User: What is the target, and where does the antibody sit?

Reply: It is a universal stress protein from Streptomycetaceae, possibly a single domain of it. The modelled site spans several helices and neighbouring loops, mixing charged and hydrophobic side chains.

User: Here is the target sequence: MEVPEGIGADRRREAMAGQVRVIVGVGSSLSALAAVRRAVREAEQRDAVLVPVAAWQPEDDPLRPLSELEHAARRRLDTVFEQAFGGYPRGVLLHPEVVRAEPGQALVAAADRSSDLLVVGAGRPGRVSGLRHGGVARYCRGHAGCPVLVVPATDLLDDPAGDLAPAAARCRTGLAYQV

The starting antibody Fv, numbered sequentially along each chain, is: VH: QVQLVQSGAEVKKPGSSVKVSCKASGGSSDNSSISWVRQAPGQGLEWMGWINILLGFRNYAQKFQGRVIITADESSNTAYMELNSLKSEDTAVYYCAKKEEVGYEPPEHRPVWALDIWGQGTMVTVSS VL: DIVLTQTPLSLPVSLGDQASISCRSSQSHLQYRWPHELHWYLQKPGQSPKLLIYKSSNRFSGVPDRFSGSGSGTDFTLKISRVEAEDLGVYFCSQGQHYGEYTFGAGTKLELK

Predicted starting complex, target first:
């Protein structure tokens, strides 16, 4: 029942229509980086609010204090924008969230409108670290009430804003984050 | 301790190109971004562009679009700035610079987007 | 495009004087939730710029407390309570822009009378 005085239902419907959102998972993988770059383009095209979500939980590192895990998630959020763009994108309203939760659950909870677009990285392909990776994307596809866009790391190869050939080659072999 | 070491001074003729190198040492692999800033004699600082050395993403200032090429060699942790079609007004000291993590300390836990590590500068002189 | 206007461009002082340098940002219509942050640099003769103040008012490591910054929105001020010889040089304000771009003011030369 929140209608600005003197304007009525038209302003309220206009405000709700103007809340098109693109929700994106912020991780540390190349596919998460690709997802953030894609999500910015989607938000620009849709004139949407971008909601980057950095999830953290005690299980990420049981030997670290919770405040350090939360700070690491905030750093990951800022780091991904610095890595991807050198800073924050122009013309996109950012509403970042840092959430103590399992990543898939955090993303589905954030993307709680059927009008949302949820953007997630595909995860790392099978290698030493690939046993159960990609589960966040599967969880989101299975539980989200909105469209889910799964972005593979190889999308970086087609990105017109960069010269990514060496990184993309390592990404295909799973070596890019080890160096 | 992060250091940025640049290539030596150069003298160039109008119409030619220059390529300045910037080698980073002691830096974090998590933040491999290098910015390029120039300063004409007696003038202010002018941002030229940015590159992520690891991933190759880059942006250029509108003024230099089409004349500047910023590249990187990840294996040597080195960035390069090439400026083409040189004119006398391109005579300047060219700096590389990078953000080091400033200010995750209370009361604010957001990173600071400031250039706190600078190379020594490379003088490029463009004269007939 | 952000334009930073510094005043004055030249500031002659005597040692021990108070000095005040202004920086005005042309940016007044930010749509972002993260405000643009203004920084101050000092460049001494023959040296690279060095970060002095970040986020308007925070002194960088090793910067004496005679330096203070203030301001918000579009109007920012750097003050030196008692100028010393080591403070002479050119002061630049700077503001980060989108996509890793940085904008710099034209500089203020702090010099002896």
């Amino acid at each position: 029942m929140e209608v600005p005085e003197g304007i009525g239902a038209d302003r309220r419907r206009e405000a709700m229509a103007g809340q098109v959102r693109v929700i994106v998972g912020v991780g540390s993988s190349l596919s998460a980086l690709a997802a953030v770059r894609r999500a910015v383009r989607e938000a620009e095209q849709r004139d949407a609010v971008l909601v980057p979500v950095a999830a953290w939980q005690p299980e990420d590192d049981p030997l670290r204090p919770l405040s350090e895990l939360e700070h690491a998630a905030r750093r990951r959020l800022d780091t991904v924008f610095e890595q991807a763009f050198g800073g924050y994108p122009r013309g996109v309203l950012l509403h970042p969230e840092v959430v103590r939760a399992e990543p898939g659950q955090a993303l589905v909870a954030a993307a709680d409108r059927s009008s949302d677009l949820l953007v997630v990285g595909a995860g790392r392909p099978g290698r030493v670290s690939g046993l159960r990776h990609g589960g966040v994307a599967r969880y989101c596809r299975g539980h989200a009430g909105c469209p889910v866009l799964v972005v593979p790391a190889t999308d970086l190869l087609d990105d017109p804003a960069g010269d990514l050939a060496p990184a993309a080659a390592r990404c295909r072999t799973g070596l890019a984050y080890q160096v | 301790q992060v250091q940025l070491v640049q290539s030596g001074a150069e003298v160039k003729k109008p119409g030619s190109s220059v390529k300045v190198s910037c080698k980073a040492s002691g830096g974090s692999s998590d933040n491999s971004s290098i910015s390029w800033v120039r300063q004409a004699p007696g003038q202010g600082l002018e941002w030229m562009g940015w590159i992520n050395i690891l991933l190759g993403f880059r942006n250029y200032a509108q003024k230099f679009q089409g004349r500047v090429i910023i590249t990187a060699d990840e294996s040597s942790n080195t960035a390069y700035m090439e400026l083409n079609s040189l004119k006398s007004e391109d005579t300047a000291v060219y700096y590389c610079a990078k953000k080091e993590e400033v200010g995750y300390e209370p009361p604010e836990h957001r990173p600071v987007w400031a250039l706190d590590i600078w190379g020594q500068g490379t003088m490029v002189t463009v004269s007939s | 495009d952000i334009v930073l206007t510094q005043t004055p461009l030249s500031l002659p002082v005597s040692l021990g004087d108070q000095a005040s340098i202004s920086c005005r940002s042309s940016q007044s219509h930010l749509q972002y939730r993260w405000p643009h942050e203004l920084h101050w640099y000092l460049q001494k003769p023959g040296q690279s710029p060095k970060l002095l103040i970040y986020k308007s008012s925070n002194r960088f490591s090793g910067v004496p407390d005679r330096f203070s910054g203030s301001g918000s929105g579009t109007d920012f001020t750097l003050k030196i309570s008692r100028v010393e010889a080591e403070d002479l040089g050119v002061y630049f304000c700077s503001q980060g822009q989108h996509y890793g771009e940085y904008t710099f003011g034209a500089g203020t030369k702090l010099e002896l009378k």

How do they meet?

Reply: CDR-H2 lies against target L33, R37 and A84, CDR-H3 runs along the helix from target H71 to E82, and CDR-L3 follows the loop from target G86 to R90. All structures and binding effects here are computed judgments of a predicted interface, not measurements. Each variant is compared with the working design, the best so far.

User: True or false: VH H109Y weakens predicted binding.

Reply: False; it is predicted to bind about as well. Histidine and tyrosine both rest against target H71, so either ring seems to serve at this CDR-H3 position. The working design keeps histidine.

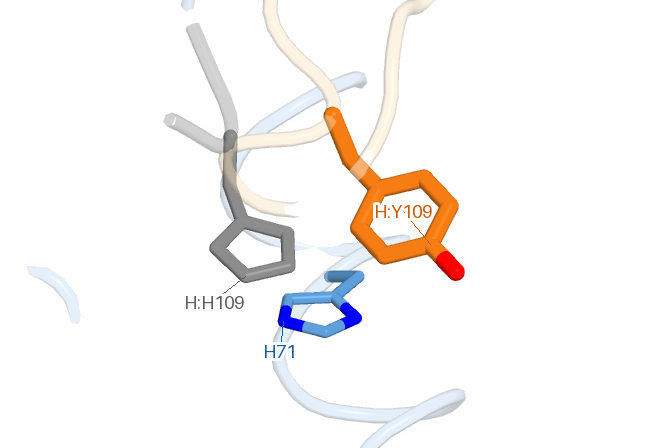
VH H109Y beside target H71, with the old side chain gray, the new one orange and target residues blue. These views use one predicted model apiece and draw its polar contacts as dashes; the text goes by what most predictions agree on, which may be fewer bonds.

User: Does VH F57V bind more tightly or more loosely?

Reply: Far more loosely, by prediction. This CDR-H2 phenylalanine packs against target L33, R37, A84, L156, D159 and L164. Valine is probably too small to span that largely hydrophobic patch, though the variant has no reliable pose to inspect.

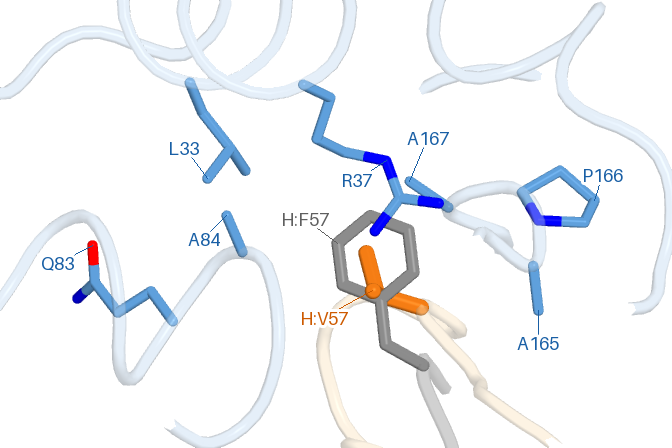
VH F57V with target L33, R37, Q83 and A84.

User: Should I expect VL R33V to boost binding?

Reply: Yes, a boost is predicted, and this becomes the working design. In CDR-L1, arginine lies against target H95, whereas valine meets target P96, a plausible partner for a small nonpolar group. The pose also shifts: VH Y104 and the VH P107 backbone gain hydrogen bonds to target R75 and H71 respectively, and VH R110 forms a salt bridge with target D78. The benefit may partly come from this repositioning.

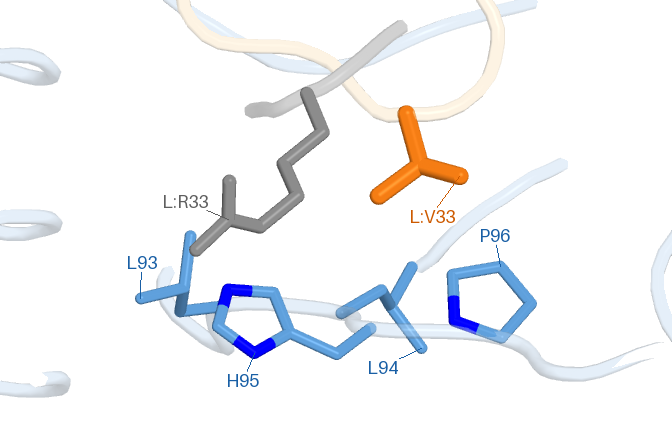
VL R33V with target L93, L94, H95 and P96.

User: Is VH N52R expected to increase affinity?

Reply: No, a large decrease is expected. This CDR-H2 asparagine hydrogen-bonds to the backbone of target Q83, while arginine only presses against that residue. The pose moves, and VH L55 and F57 lose contact with target L33 and L164 respectively. The long side chain probably crowds a spot suited to a short polar one.

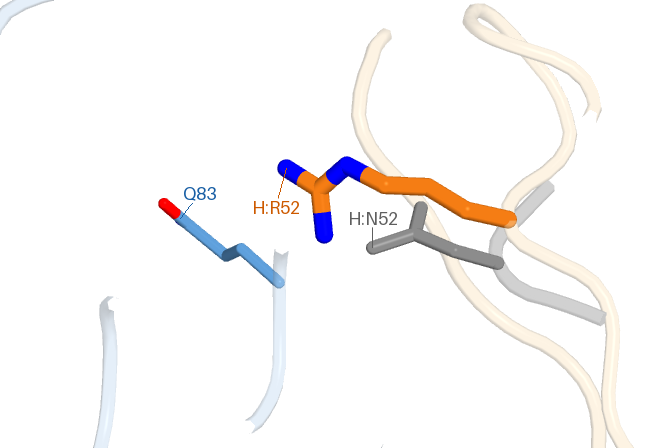
VH N52R beside target Q83.

User: Would VL L30R count as affinity-maturing?

Reply: No, predicted affinity stays flat. Neither side chain makes a lasting target contact from this CDR-L1 position. The salt bridge between VH R58 and target D163 disappears at no evident cost, and leucine stays.

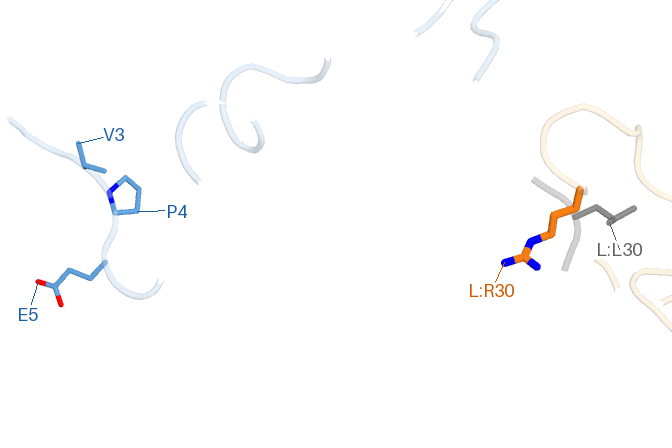
VL L30R with target V3, P4 and E5.

User: True or false: with VH F57N, the antibody binds less well.

Reply: True, far less well in the prediction, again without a dependable pose. Asparagine replaces the ring that covers target L33, R37, A84, L156 and L164. Both a small nonpolar and a small polar substitute fare badly, suggesting that this patch needs a large hydrophobic surface.

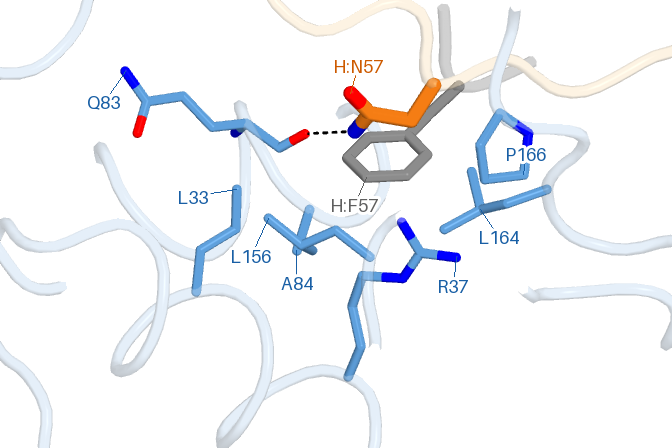
VH F57N with target L33, R37, A84, L156 and L164.

User: Is binding tighter or looser with VL H36T?

Reply: Neither; modelled binding is about the same. Neither residue consistently touches the target from this CDR-L1 position. The pose shifts and CDR-H3 loses polar links to target H71, R75 and D78, which suggests those links are dispensable. Histidine remains.

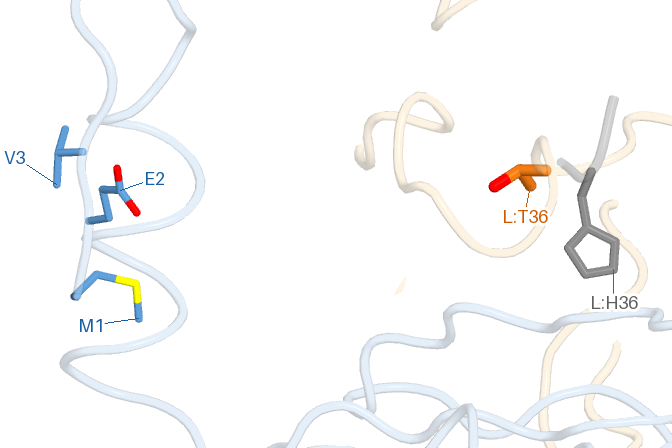
VL H36T with target M1, E2 and V3.

User: Should I expect a gain from VL Q97H?

Reply: No, expect little change. Glutamine and histidine both merely graze target R90 from CDR-L3, so the side chain probably contributes little. The change is not carried forward.

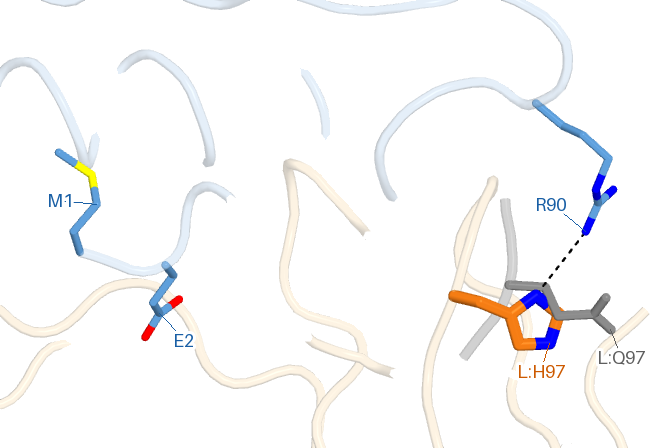
VL Q97H with target M1, E2 and R90.

User: Is affinity expected to rise with VH W113I?

Reply: No, it is expected to fall. This CDR-H3 tryptophan lies across target D78, E82 and Y88 and hydrogen-bonds to E82. Isoleucine retains only the contact with target D78, and the shifted pose separates VH L55 from target L33. A branched aliphatic group seems a poor substitute for the broad ring.

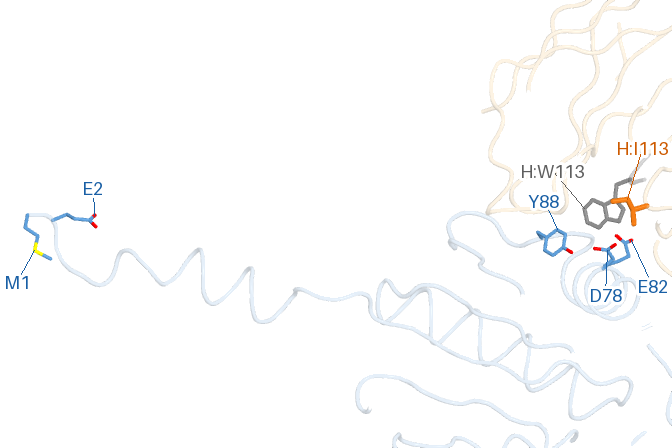
VH W113I with target D78, E82 and Y88.

User: Does VL L30K mature affinity?

Reply: No, computed affinity holds level. Like leucine and arginine, lysine finds no stable partner on the target, so positive charge here appears to offer nothing. Leucine stays.

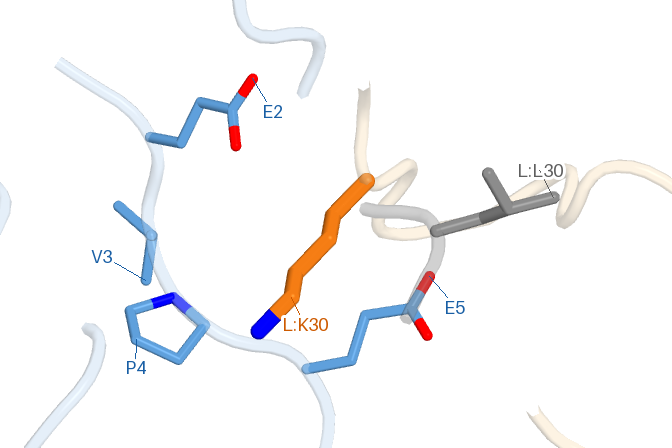
VL L30K with target E2, V3, P4 and E5.

User: True or false: VH W113Y lowers affinity.

Reply: False; predicted affinity is about equal. Tyrosine gives up tryptophan's contacts with target D78 and Y88 and its hydrogen bond to target E82, but packs against target E82 and G87. Set beside isoleucine, this suggests that an aromatic face matters more than that hydrogen bond. The working design retains tryptophan.

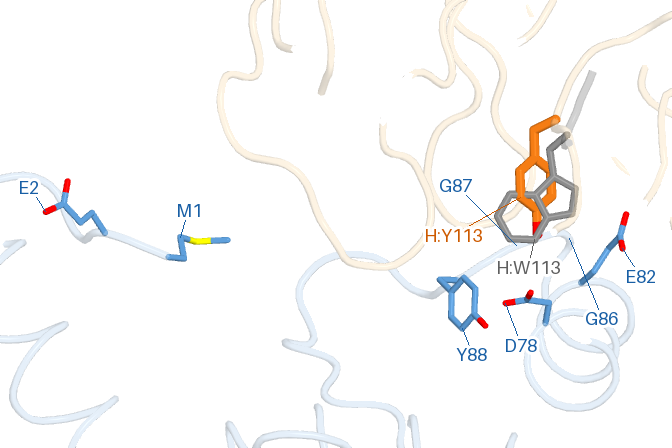
VH W113Y with target D78, E82, G87 and Y88.

User: Does VH L55S tighten or loosen binding?

Reply: It loosens predicted binding. This CDR-H2 leucine packs against target L33. Serine instead hydrogen-bonds to the target Q83 backbone and, through its own backbone, to target Y177, while the pose shifts and VH N52 loses its bond to target Q83. The new polar links apparently cannot repay those losses.

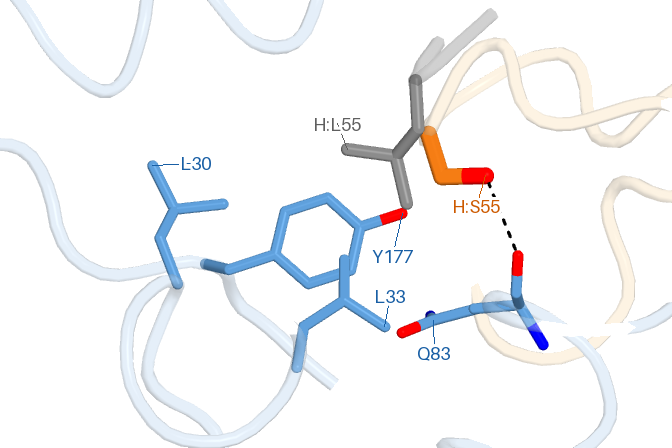
VH L55S with target L30, L33, Q83 and Y177.

User: Should I expect VL Q97R to help?

Reply: No, expect about the same binding. Glutamine only brushes target R90, and arginine holds no consistent contact. Hydrogen bonds elsewhere come and go, seemingly in balance. Glutamine remains at this tolerant position.

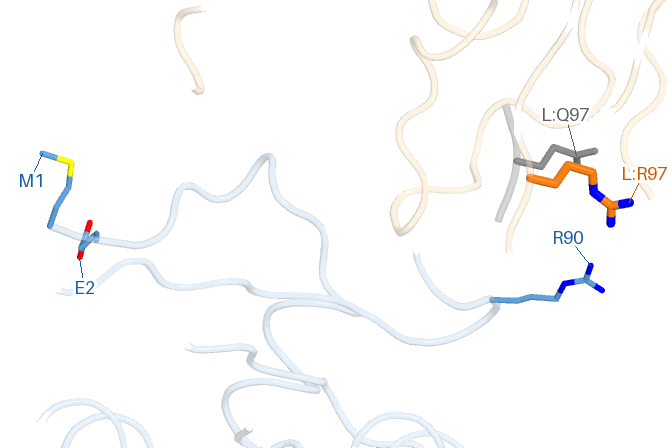
VL Q97R with target M1, E2 and R90.

User: Is higher affinity expected from VH R58L?

Reply: No, lower affinity is expected. This CDR-H2 arginine forms a salt bridge with target D163, whereas leucine only skims target D163, L164 and R170. The pose moves, parting VH L55 from target L33. Other variants lose the bridge without penalty, so the trouble may be a hydrophobic group beside an acidic loop, or the shift itself.

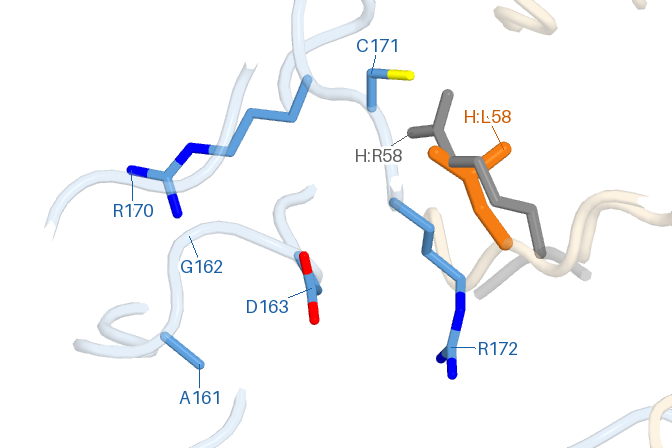
VH R58L with target G162, D163 and R170.

User: Would VH P111L be an affinity-maturing change?

Reply: Yes, predicted affinity improves, and the working design takes it alongside VL R33V. Proline in CDR-H3 touches only target D78. Leucine packs against target D78 and E82 and adds a backbone hydrogen bond to D78, plausibly because it has the amide hydrogen that proline lacks. In the shifted pose, VL Q97 gains a backbone bond to target Y88, while VH E101 and Y104 lose polar links to target R75.

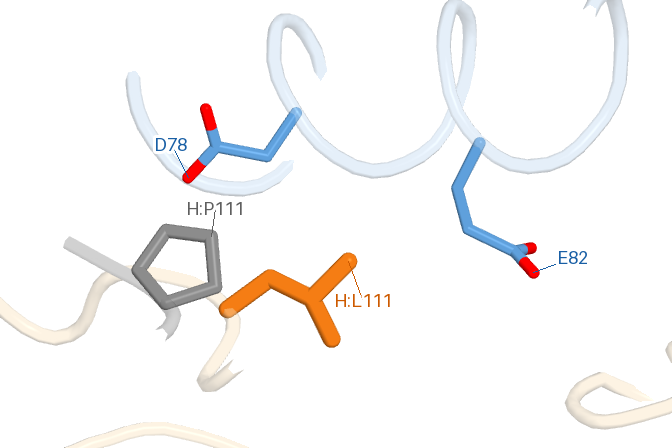
VH P111L with target D78 and E82.

User: True or false: VL Y32S costs binding strength.

Reply: False; it is predicted to bind just as well. This CDR-L1 tyrosine leans on target L94, and serine makes no persistent contact. That packing may be peripheral, or offset by a regained salt bridge between VH E74 and target R170. Tyrosine stays.

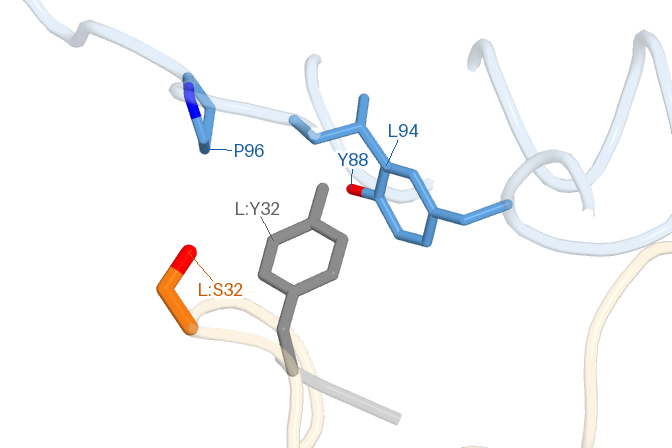
VL Y32S with target Y88, L94 and P96.

User: Does VH R58K bind more tightly or more loosely?

Reply: Neither, according to the prediction. Lysine rests against target G162 instead of forming arginine's salt bridge with target D163. Given the leucine result, a long, positively charged side chain seems to suit this loop even without a specific bridge. Arginine remains.

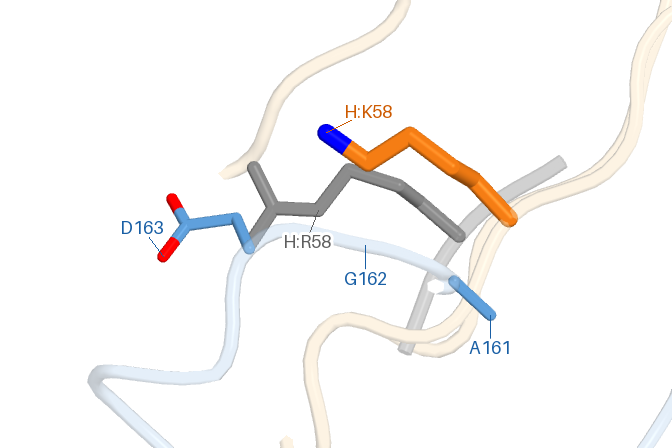
VH R58K with target A161, G162 and D163.

User: Which design is best overall?

Reply: The one carrying VL R33V and VH P111L. It is predicted to bind far better than the start, with moderate confidence in the interface.

Its sequence is: VH: QVQLVQSGAEVKKPGSSVKVSCKASGGSSDNSSISWVRQAPGQGLEWMGWINILLGFRNYAQKFQGRVIITADESSNTAYMELNSLKSEDTAVYYCAKKEEVGYEPPEHRLVWALDIWGQGTMVTVSS VL: DIVLTQTPLSLPVSLGDQASISCRSSQSHLQYVWPHELHWYLQKPGQSPKLLIYKSSNRFSGVPDRFSGSGSGTDFTLKISRVEAEDLGVYFCSQGQHYGEYTFGAGTKLELK

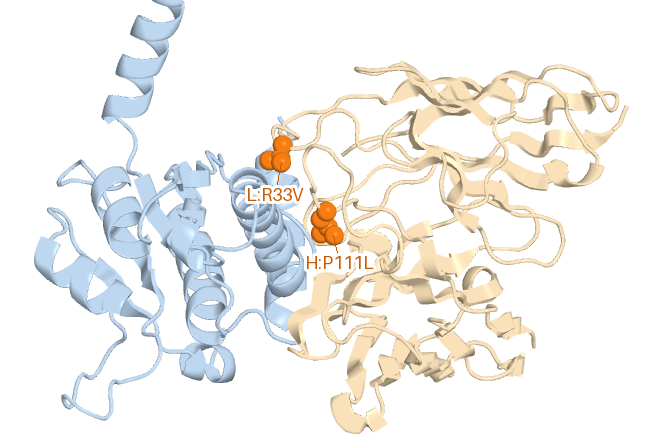
The final complex, with the target pale blue, the antibody pale orange and the side chains changed by VL R33V and VH P111L as orange spheres.

User: What does this target want from a binder?

Reply: In CDR-H2, the predictions favor a large hydrophobic ring at VH 57 against target R37 and A84, leucine at VH 55 against target L33, a short hydrogen-bonding residue at VH 52 for the target Q83 backbone, and a positive residue at VH 58 near target D163.

Along the helix bearing target D78 and E82, they favor leucine over proline at VH 111 and an aromatic at VH 113. At VL 33, valine is preferred to arginine. VL Y99 and G100 bond to the backbone of target Y88 and G86 in both starting and final models, though no variant tests them.

The predictions argue against shrinking VH 57, placing arginine at VH 52, making VH 55 small and polar, or putting aliphatic residues at VH 58 or 113. The substitutions tried at VL 30, 32, 36 and 97 and VH 109 make little predicted difference.